# Side-chain replacements in a minibinder against a *Pedobacter* NTF2 family protein

The target is a nuclear transport factor 2 (NTF2) family protein from *Pedobacter*.

Target sequence: MTPNEQLINKFYTAFAHSDFKTMQESYADDAIFNDPVFGNLNADQVRAMWQMLISRGKDLKIEFGQIEQQDEEKVTAIWKASYLFTATGKKVINNVKSSFEIKEGKITNQTDEFDFKKWAKQAFGFGGWLLGGTRNFKEKVGEQARKNLMGFMKKISQP

Starting binder sequence: MDFFDDDYKGFLKSSLKDLPEEKKKELRKMAKDIKNGENEEKYAKFSSETKKEIIEMGKLIDQ

A model of the two together, with the target as the first chain:
Amino acid sequence: MTPNEQLINKFYTAFAHSDFKTMQESYADDAIFNDPVFGNLNADQVRAMWQMLISRGKDLKIEFGQIEQQDEEKVTAIWKASYLFTATGKKVINNVKSSFEIKEGKITNQTDEFDFKKWAKQAFGFGGWLLGGTRNFKEKVGEQARKNLMGFMKKISQP
Amino acid sequence: MDFFDDDYKGFLKSSLKDLPEEKKKELRKMAKDIKNGENEEKYAKFSSETKKEIIEMGKLIDQ
Repeated sequence: MTPNEQLINKFYTAFAHSDFKTMQESYADDAIFNDPVFGNLNADQVRAMWQMLISRGKDLKIEFGQIEQQDEEKVTAIWKASYLFTATGKKVINNVKSSFEIKEGKITNQTDEFDFKKWAKQAFGFGGWLLGGTRNFKEKVGEQARKNLMGFMKKISQP
Repeated sequence: MDFFDDDYKGFLKSSLKDLPEEKKKELRKMAKDIKNGENEEKYAKFSSETKKEIIEMGKLIDQ
């Protein structure tokens, strides 16, 4: 494994063990993140997002592999999250492809890709199937996700 | 990973209200048909759990 592949292996090993602090330490302070649900996040927000998801996760299981350096600064990986979506009680299995840019041993850019419609159908059932292909629903889900993240960040920042 | 700690039914109700009226009418008809046992062949592909979800969504639209 290259040093950059080792960083990403450490990142997902930490995720699989609910070690959000190691995940948070992997990011540069100017890092940017994007996924289909949360949209664009800065470094403080993505650090908090992993903490929130691990802290609120129900039956969370993380599997990962295919950690591959694509060029000097780019690493890709695939991973699978299995969990109970507590709002509906439905089981979700989400397959994600992650692309990282890494500089000086820190993540500076991360893009996560997954099938939002497939995720929505699992998480919300028939309503997710009906609504999951629409931009308005995706936007509403994203707004709720970011609202809950901001609320979580305020909560953990209080003495 | 669970980022929803709010009322799921309220969120779903709000999202369904954004549907065009034509789509709301289609969902209401589907919910009514399933509840009354009408046009059964059309809905045979749905599980009993999915049929219950469709009936519930029809109720949420009418609220």

Every structure and binding outcome here is predicted from a model of the interface, not measured.

## Variant 1: D2→Y and S48→D

Making D2→Y and S48→D in the starting binder leaves computed binding about level. Binder D2, in the N-terminal loop, hydrogen-bonds to target T86. Tyrosine instead lies against target V37, F38, W119 and A145 and hydrogen-bonds to Y83 and N148. However, binder F3 gives up target V37, W119 and V141, so one ring may simply be taking over another's work. Binder position 48, in helix 3, makes no lasting contact with either side chain. The starting design stays.

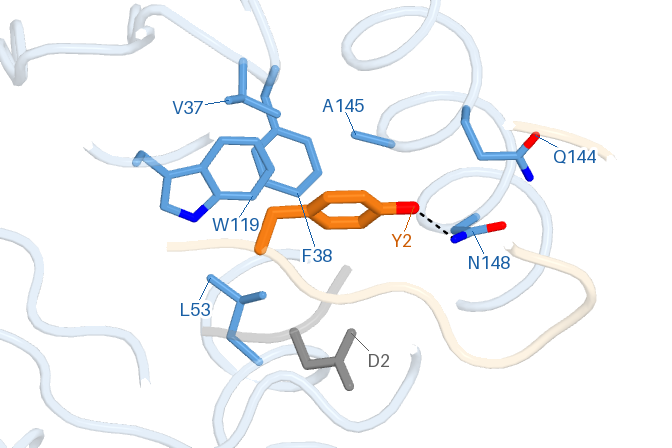
Binder D2→Y near target V37, F38 and W119, with the old binder laid onto the new pose, the old side chain gray, the new one orange and target residues blue. These views use one predicted model apiece and draw its polar contacts as dashes; the text counts only contacts that most of the models share.

## Variant 2: D5→N and K59→E

With D5→N and K59→E, predicted affinity hardly moves. Binder loop residue 5 only grazes target N148, and as asparagine also R56. Binder residue 59, in helix 3, has no stable partner on the target before or after. These charges probably sit too far out to matter much, and neither replacement is kept.

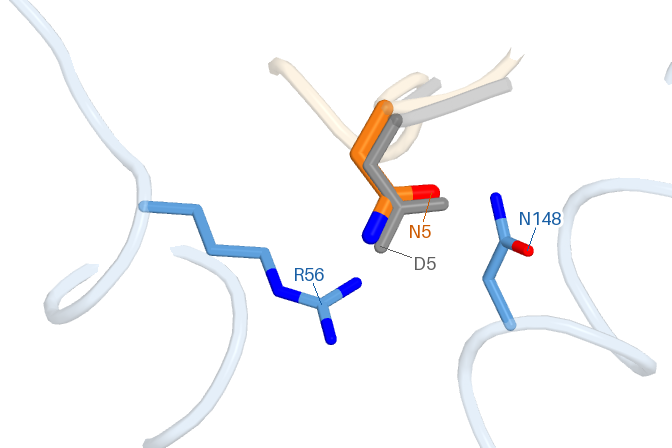
Binder D5→N beside target R56 and N148.

## Variant 3: D2→Y

On its own, D2→Y gives about the same computed binding as the start. The tyrosine again trades target T86 for the hydrophobic patch around V37, W119 and V141, while binder F3 shifts toward target L53. The rearrangement therefore does not need S48→D. New contacts may add little when they are taken from a neighbor, and the starting design remains the best design so far.

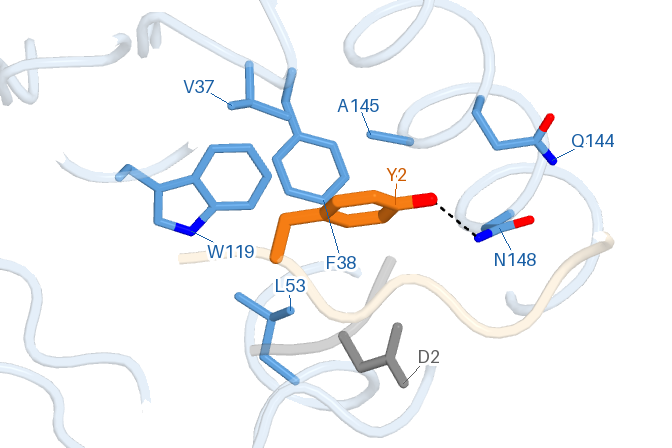
Binder D2→Y among target V37, F38, L53 and W119, with the old binder superposed on the new pose.

## Variant 4: D2→S and E53→V

Combining D2→S with E53→V sends computed binding sharply down. The model cannot place this binder reliably, so only the old contacts can guide us. Binder D2 hydrogen-bonds to target T86, and binder E53, in helix 3, forms a salt bridge with target K90 and a hydrogen bond to the F126 backbone. A valine side chain can make neither of glutamate's bonds. That is a plausible cause, although the serine may contribute, and the pair is dropped.

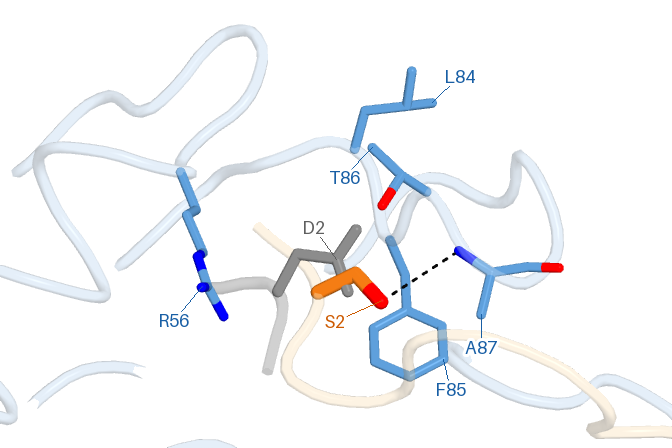
Binder D2→S with target F85, T86 and A87.

## Variant 5: M57→L

Predicted affinity increases with M57→L in helix 3. Both side chains rest against target F126 and G127. Elsewhere, binder S15 gains target L131, while binder M1 and Y8 lose target L60 and F124, respectively. These shifts do not clearly explain the gain. Leucine is less flexible than methionine and may fill the same space at a smaller cost in ordering. This variant becomes the best design so far.

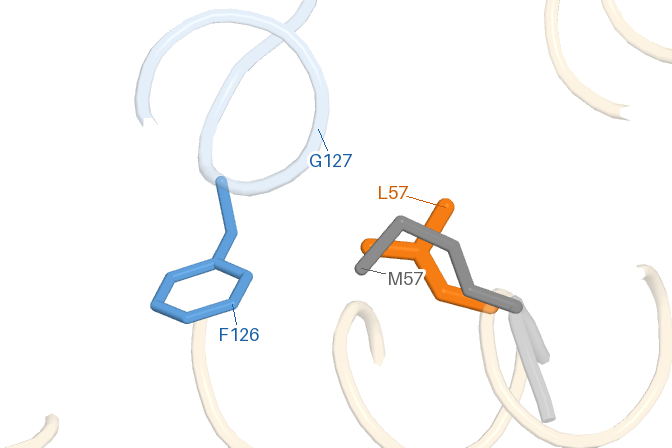
Binder M57→L against target F126 and G127.

## Variant 6: F3→N

When F3→N is added to the L57 design, computed binding goes down. Binder F3 reaches from its loop into a hydrophobic pocket of target V37, F38, W119, V141 and A145. The small, polar asparagine merely brushes target Q144 and N148. Losing that nonpolar packing is the likely cost, so F3 stays.

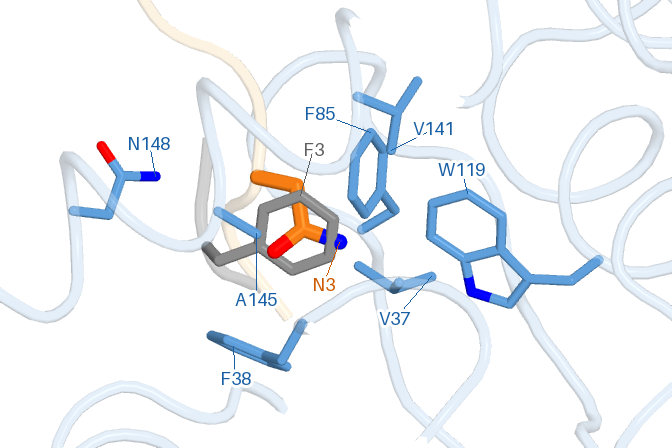
Binder F3→N with target V37, F38, W119, V141 and A145.

## Variant 7: D2→Y

In the L57 background, D2→Y leaves predicted affinity essentially unchanged. The tyrosine leaves target F85 and T86 for V37, W119 and V141, with hydrogen bonds to Y83, N148 and the backbone of Q144 and A145. Binder F3 loses target V37, F38 and W119. The two rings again seem to compete for one pocket, and D2 is retained.

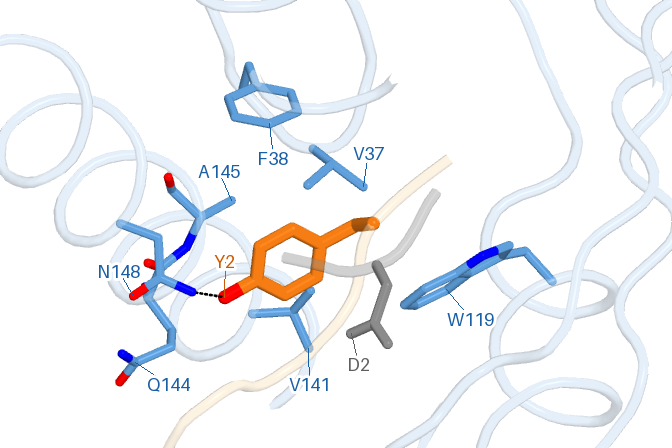
Binder D2→Y near target W119, V141, Q144 and N148.

## Variant 8: F4→W

Computed binding holds steady after F4→W. Binder F4, also in the N-terminal loop, touches target F85, F124 and Q144. Tryptophan keeps these partners and reaches A87 as well. The site appears to accept a larger ring without rewarding it, and the replacement is not carried forward.

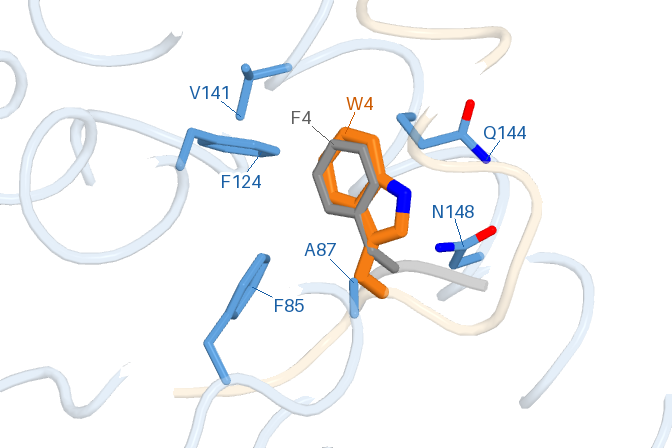
Binder F4→W among target F85, A87, F124 and Q144.

## Variant 9: F3→N and S15→A

Pairing F3→N with S15→A decreases predicted affinity. Binder N3 keeps a backbone hydrogen bond to target N148 but loses the pocket. In helix 1, binder A15 still meets target F137, though no longer L131. Since F3→N is unfavorable alone, it could account for this result, leaving the alanine's effect uncertain. Neither is kept.

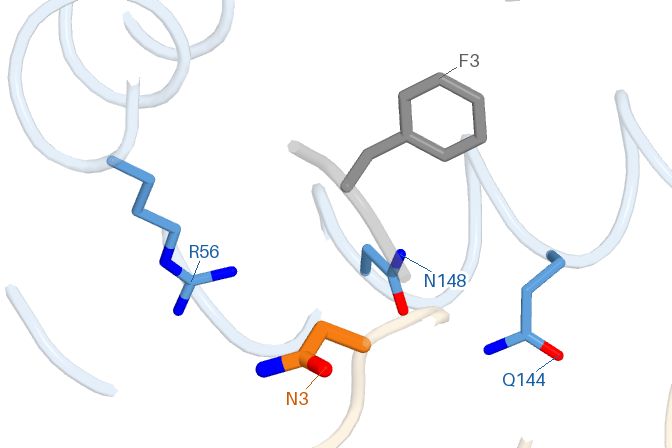
Binder F3→N near target R56, Q144 and N148, with the old binder overlaid on the new pose.

## Variant 10: S14→N and L19→N

After S14→N and L19→N, computed binding goes far down. Binder S14, in helix 1, hydrogen-bonds to target K140, which asparagine only skims. Binder L19, in the following loop, covers target L130 and L131, whereas N19 makes glancing contact with target L131, T134 and N136. An amide is a poor partner for leucines, but the lost hydrogen bond may matter too. Both replacements are discarded.

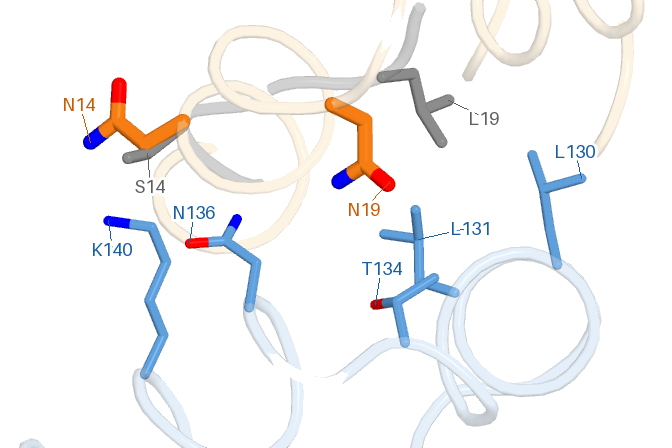
Binder L19→N and S14→N with target L130, L131, N136 and K140.

## Variant 11: F3→N and L27→F

The combination of F3→N and L27→F lowers predicted affinity. Binder L27, in helix 2, scarcely reaches target L130, while phenylalanine settles against both F126 and L130. Meanwhile, binder N3 has no lasting contact, and binder T50 loses target F126. Whatever the new ring offers, it apparently cannot repay the loss of F3, and the L57 design stands.

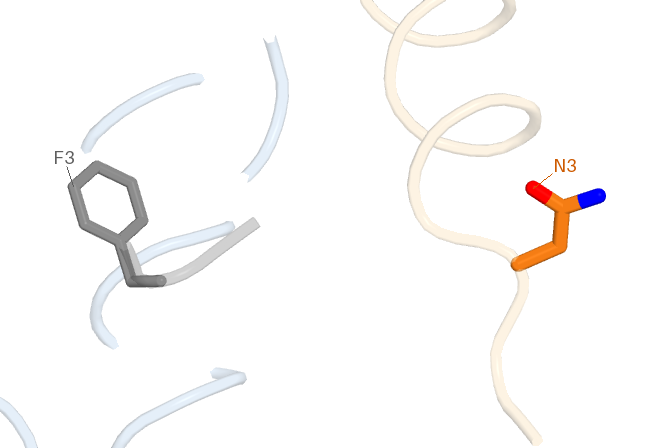
Binder F3→N, with the old binder laid onto the new pose and no target residue near enough to draw.

## Variant 12: L12→K and E53→K

Predicted affinity decreases steeply with L12→K and E53→K. No trustworthy bound arrangement emerges. In the best design so far, binder L12 in helix 1 lies against target F124, and binder E53 pairs with target K90. One lysine would thus put charge on a nonpolar surface, and the other would face a like charge. Either could disrupt the interface, and neither is adopted.

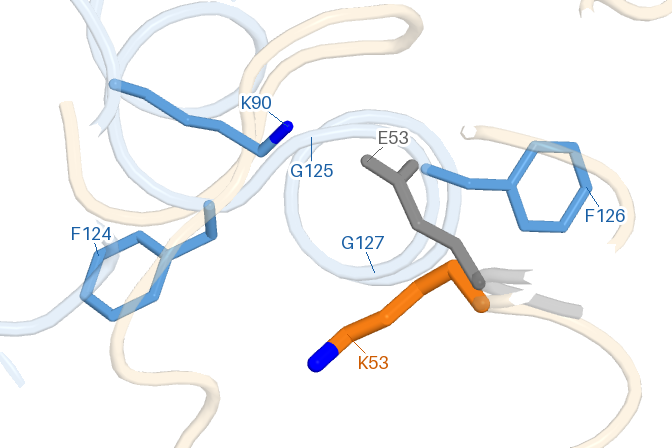
Binder E53→K, laid onto the earlier design's pose, near target K90 and F126.

## Variant 13: E53→Q

With E53→Q alone, computed binding goes down. Glutamine has nearly the shape of glutamate and keeps the hydrogen bond to the target F126 backbone, but it cannot form the salt bridge with target K90. Binder Y8 and F11 also lose some packing. This comparison suggests that the negative charge itself matters, which fits the valine and lysine variants too. E53 stays.

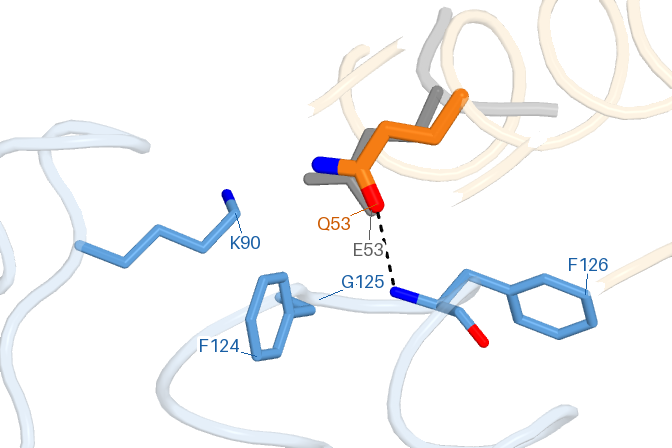
Binder E53→Q beside target K90, G125 and F126.

## Variant 14: M1→L

The replacement M1→L makes no appreciable difference to predicted affinity. Binder M1 touches target L53 and Y83 and hydrogen-bonds to Y83 through its backbone. Leucine retains only a light touch on L53, while binder F4 gains target A87. The contacts do not explain why so little changes, though a mobile chain end may contribute less than one pose implies. M1 is retained.

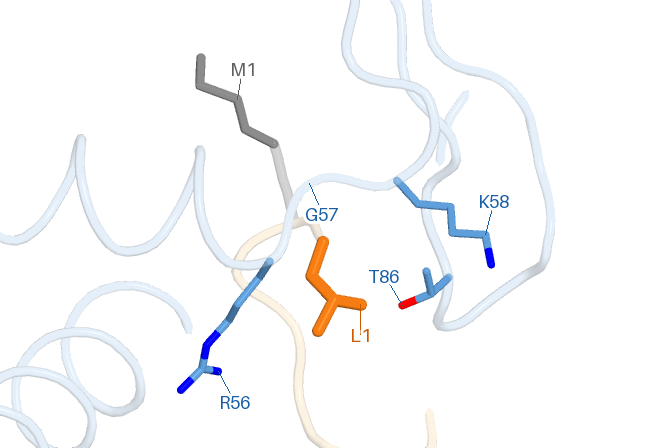
Binder M1→L near target R56, G57, K58 and T86, with the old binder superposed on the new pose.

## Variant 15: L16→V

Computed binding goes down when L16→V is made in helix 1. Both side chains contact target L131, although binder L57 loses target G127. Valine is shorter and branches at its β-carbon, so it may pack less closely or support the helix less well. Keeping a contact need not mean keeping its quality. L16 remains.

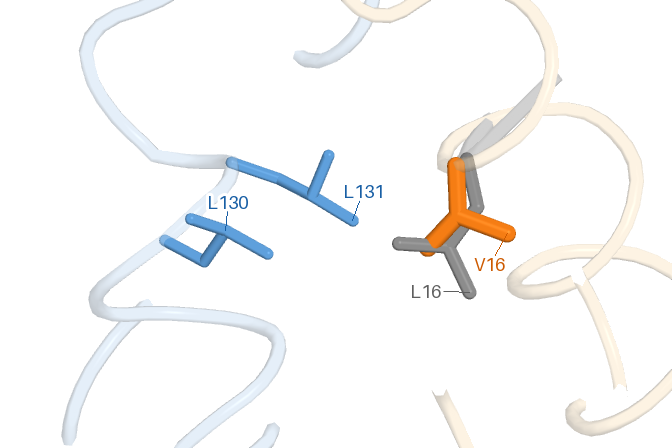
Binder L16→V next to target L130 and L131.

## Variant 16: L12→G and L57→F

Together, L12→G and L57→F bring a large decrease in predicted affinity. Binder F57 keeps target F126 and G127 and adds L130 and L131. Binder G12 loses leucine's contact with target F124 and only grazes L131. Its neighbors shift too: binder F11 leaves target F124, and binder S14 switches from target K140 to N136. Glycine may loosen helix 1, or the bulky ring may crowd the interface. This variant cannot separate the two and is set aside.

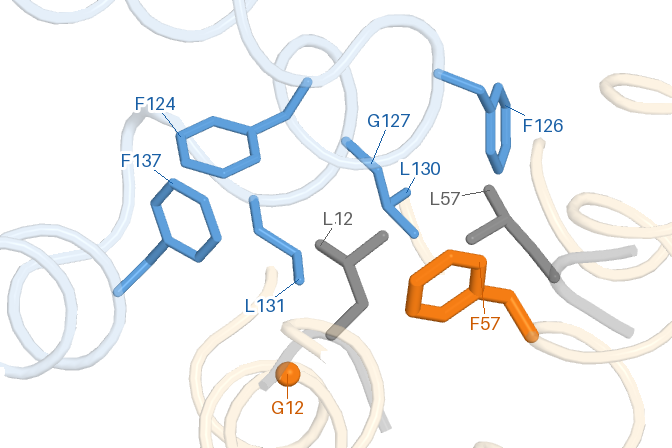
Binder L57→F and L12→G with target F124, F126, L130 and L131.

## Variant 17: E53→P and L57→M

With E53→P and L57→M, computed binding goes down heavily. The model finds no dependable placement. Restoring methionine against target F126 and G127 undoes an earlier gain, but the starting design docks with that residue, so proline is the stronger suspect. It removes the charge that pairs with target K90 and probably distorts helix 3. The binder keeps E53 and L57.

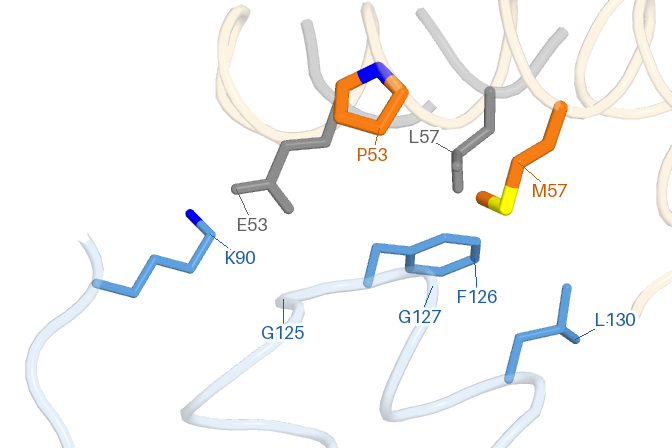
Binder L57→M and E53→P with target K90, F126 and G127.

## Variant 18: F11→L and D18→Q

Making F11→L and D18→Q, both in helix 1, sends computed binding up. Binder L11 keeps target F137, K140 and V141 but releases F124, which binder Y8 now touches. Binder L12 gains target F137. Binder Q18 gives up aspartate's salt bridge with target K140 and only brushes N136, and binder S14 loses its hydrogen bond to target K140.

The smaller leucine may let the helix settle well enough to outweigh these polar losses, but neither replacement is tested alone. Both are carried into the new best design so far.

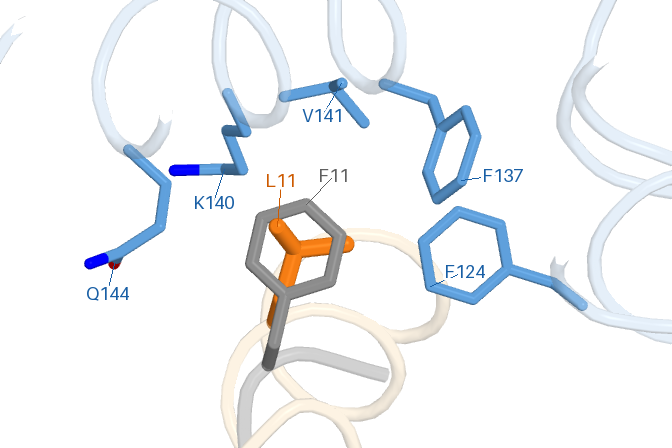
Binder F11→L among target F124, F137, K140 and V141.

## Variant 19: D5→K and Q18→D

Predicted affinity stays about where it is after D5→K and Q18→D. Binder residue 5 remains peripheral, grazing target A87 instead of Q144 and N148. The restored binder D18 hydrogen-bonds to target N136 and does not recover the K140 salt bridge. This hints that F11→L matters more than D18→Q in the previous gain, although D5→K clouds the comparison. Neither replacement is kept.

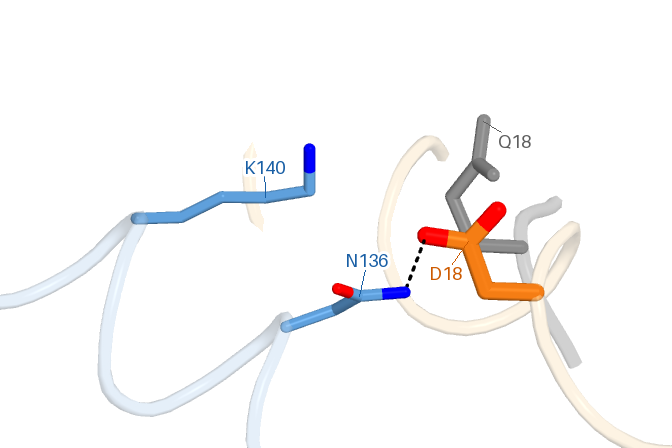
Binder Q18→D beside target N136 and K140.

## The resulting design: F11→L, D18→Q and M57→L

Variant 18 is the best design overall. It carries F11→L, D18→Q and M57→L, its predicted affinity is far above that of the start, and its interface is modeled with confidence.

Final binder sequence: MDFFDDDYKGLLKSSLKQLPEEKKKELRKMAKDIKNGENEEKYAKFSSETKKEIIELGKLIDQ

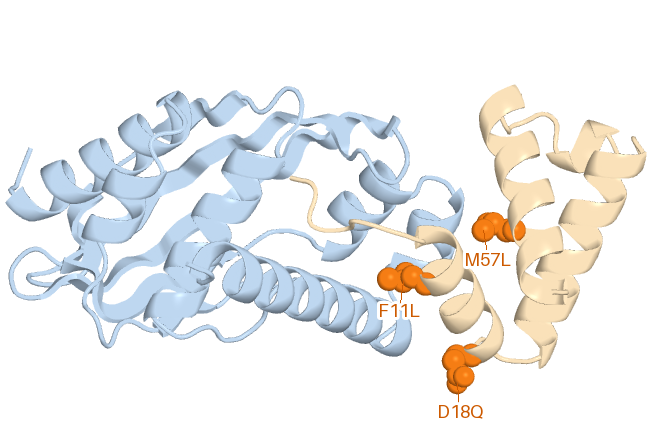
The whole final complex, with the target pale blue, the binder pale orange and the side chains that differ from the start as orange spheres.

## What this target wants from a binder

The predictions favor an aromatic side chain at binder position 3, filling the pocket of target V37, F38, W119, V141 and A145. Another ring at binder position 2 seems only to compete with it. At binder position 4, phenylalanine and tryptophan serve about equally against target F85 and F124.

Along helix 1 and the following loop, the favored design has leucines at binder positions 11, 12, 16 and 19, covering target L130, L131, F137 and V141. Binder Y8 lies against target A87, T88 and F124.

Target F126 is surrounded by binder M30, F46, T50, I54 and L57, and leucine is preferred to methionine at binder position 57. Beside this cluster, the predictions favor glutamate at binder position 53, where it can engage both target K90 and the F126 backbone.

They disfavor asparagine at binder position 3, valine at 16 and loss of the negative charge at 53. Lysine or glycine at 12, asparagine at 19 and proline at 53 also look risky, though each appears only alongside another replacement. The replacements tried at binder positions 1, 5, 48 and 59 leave computed binding about the same.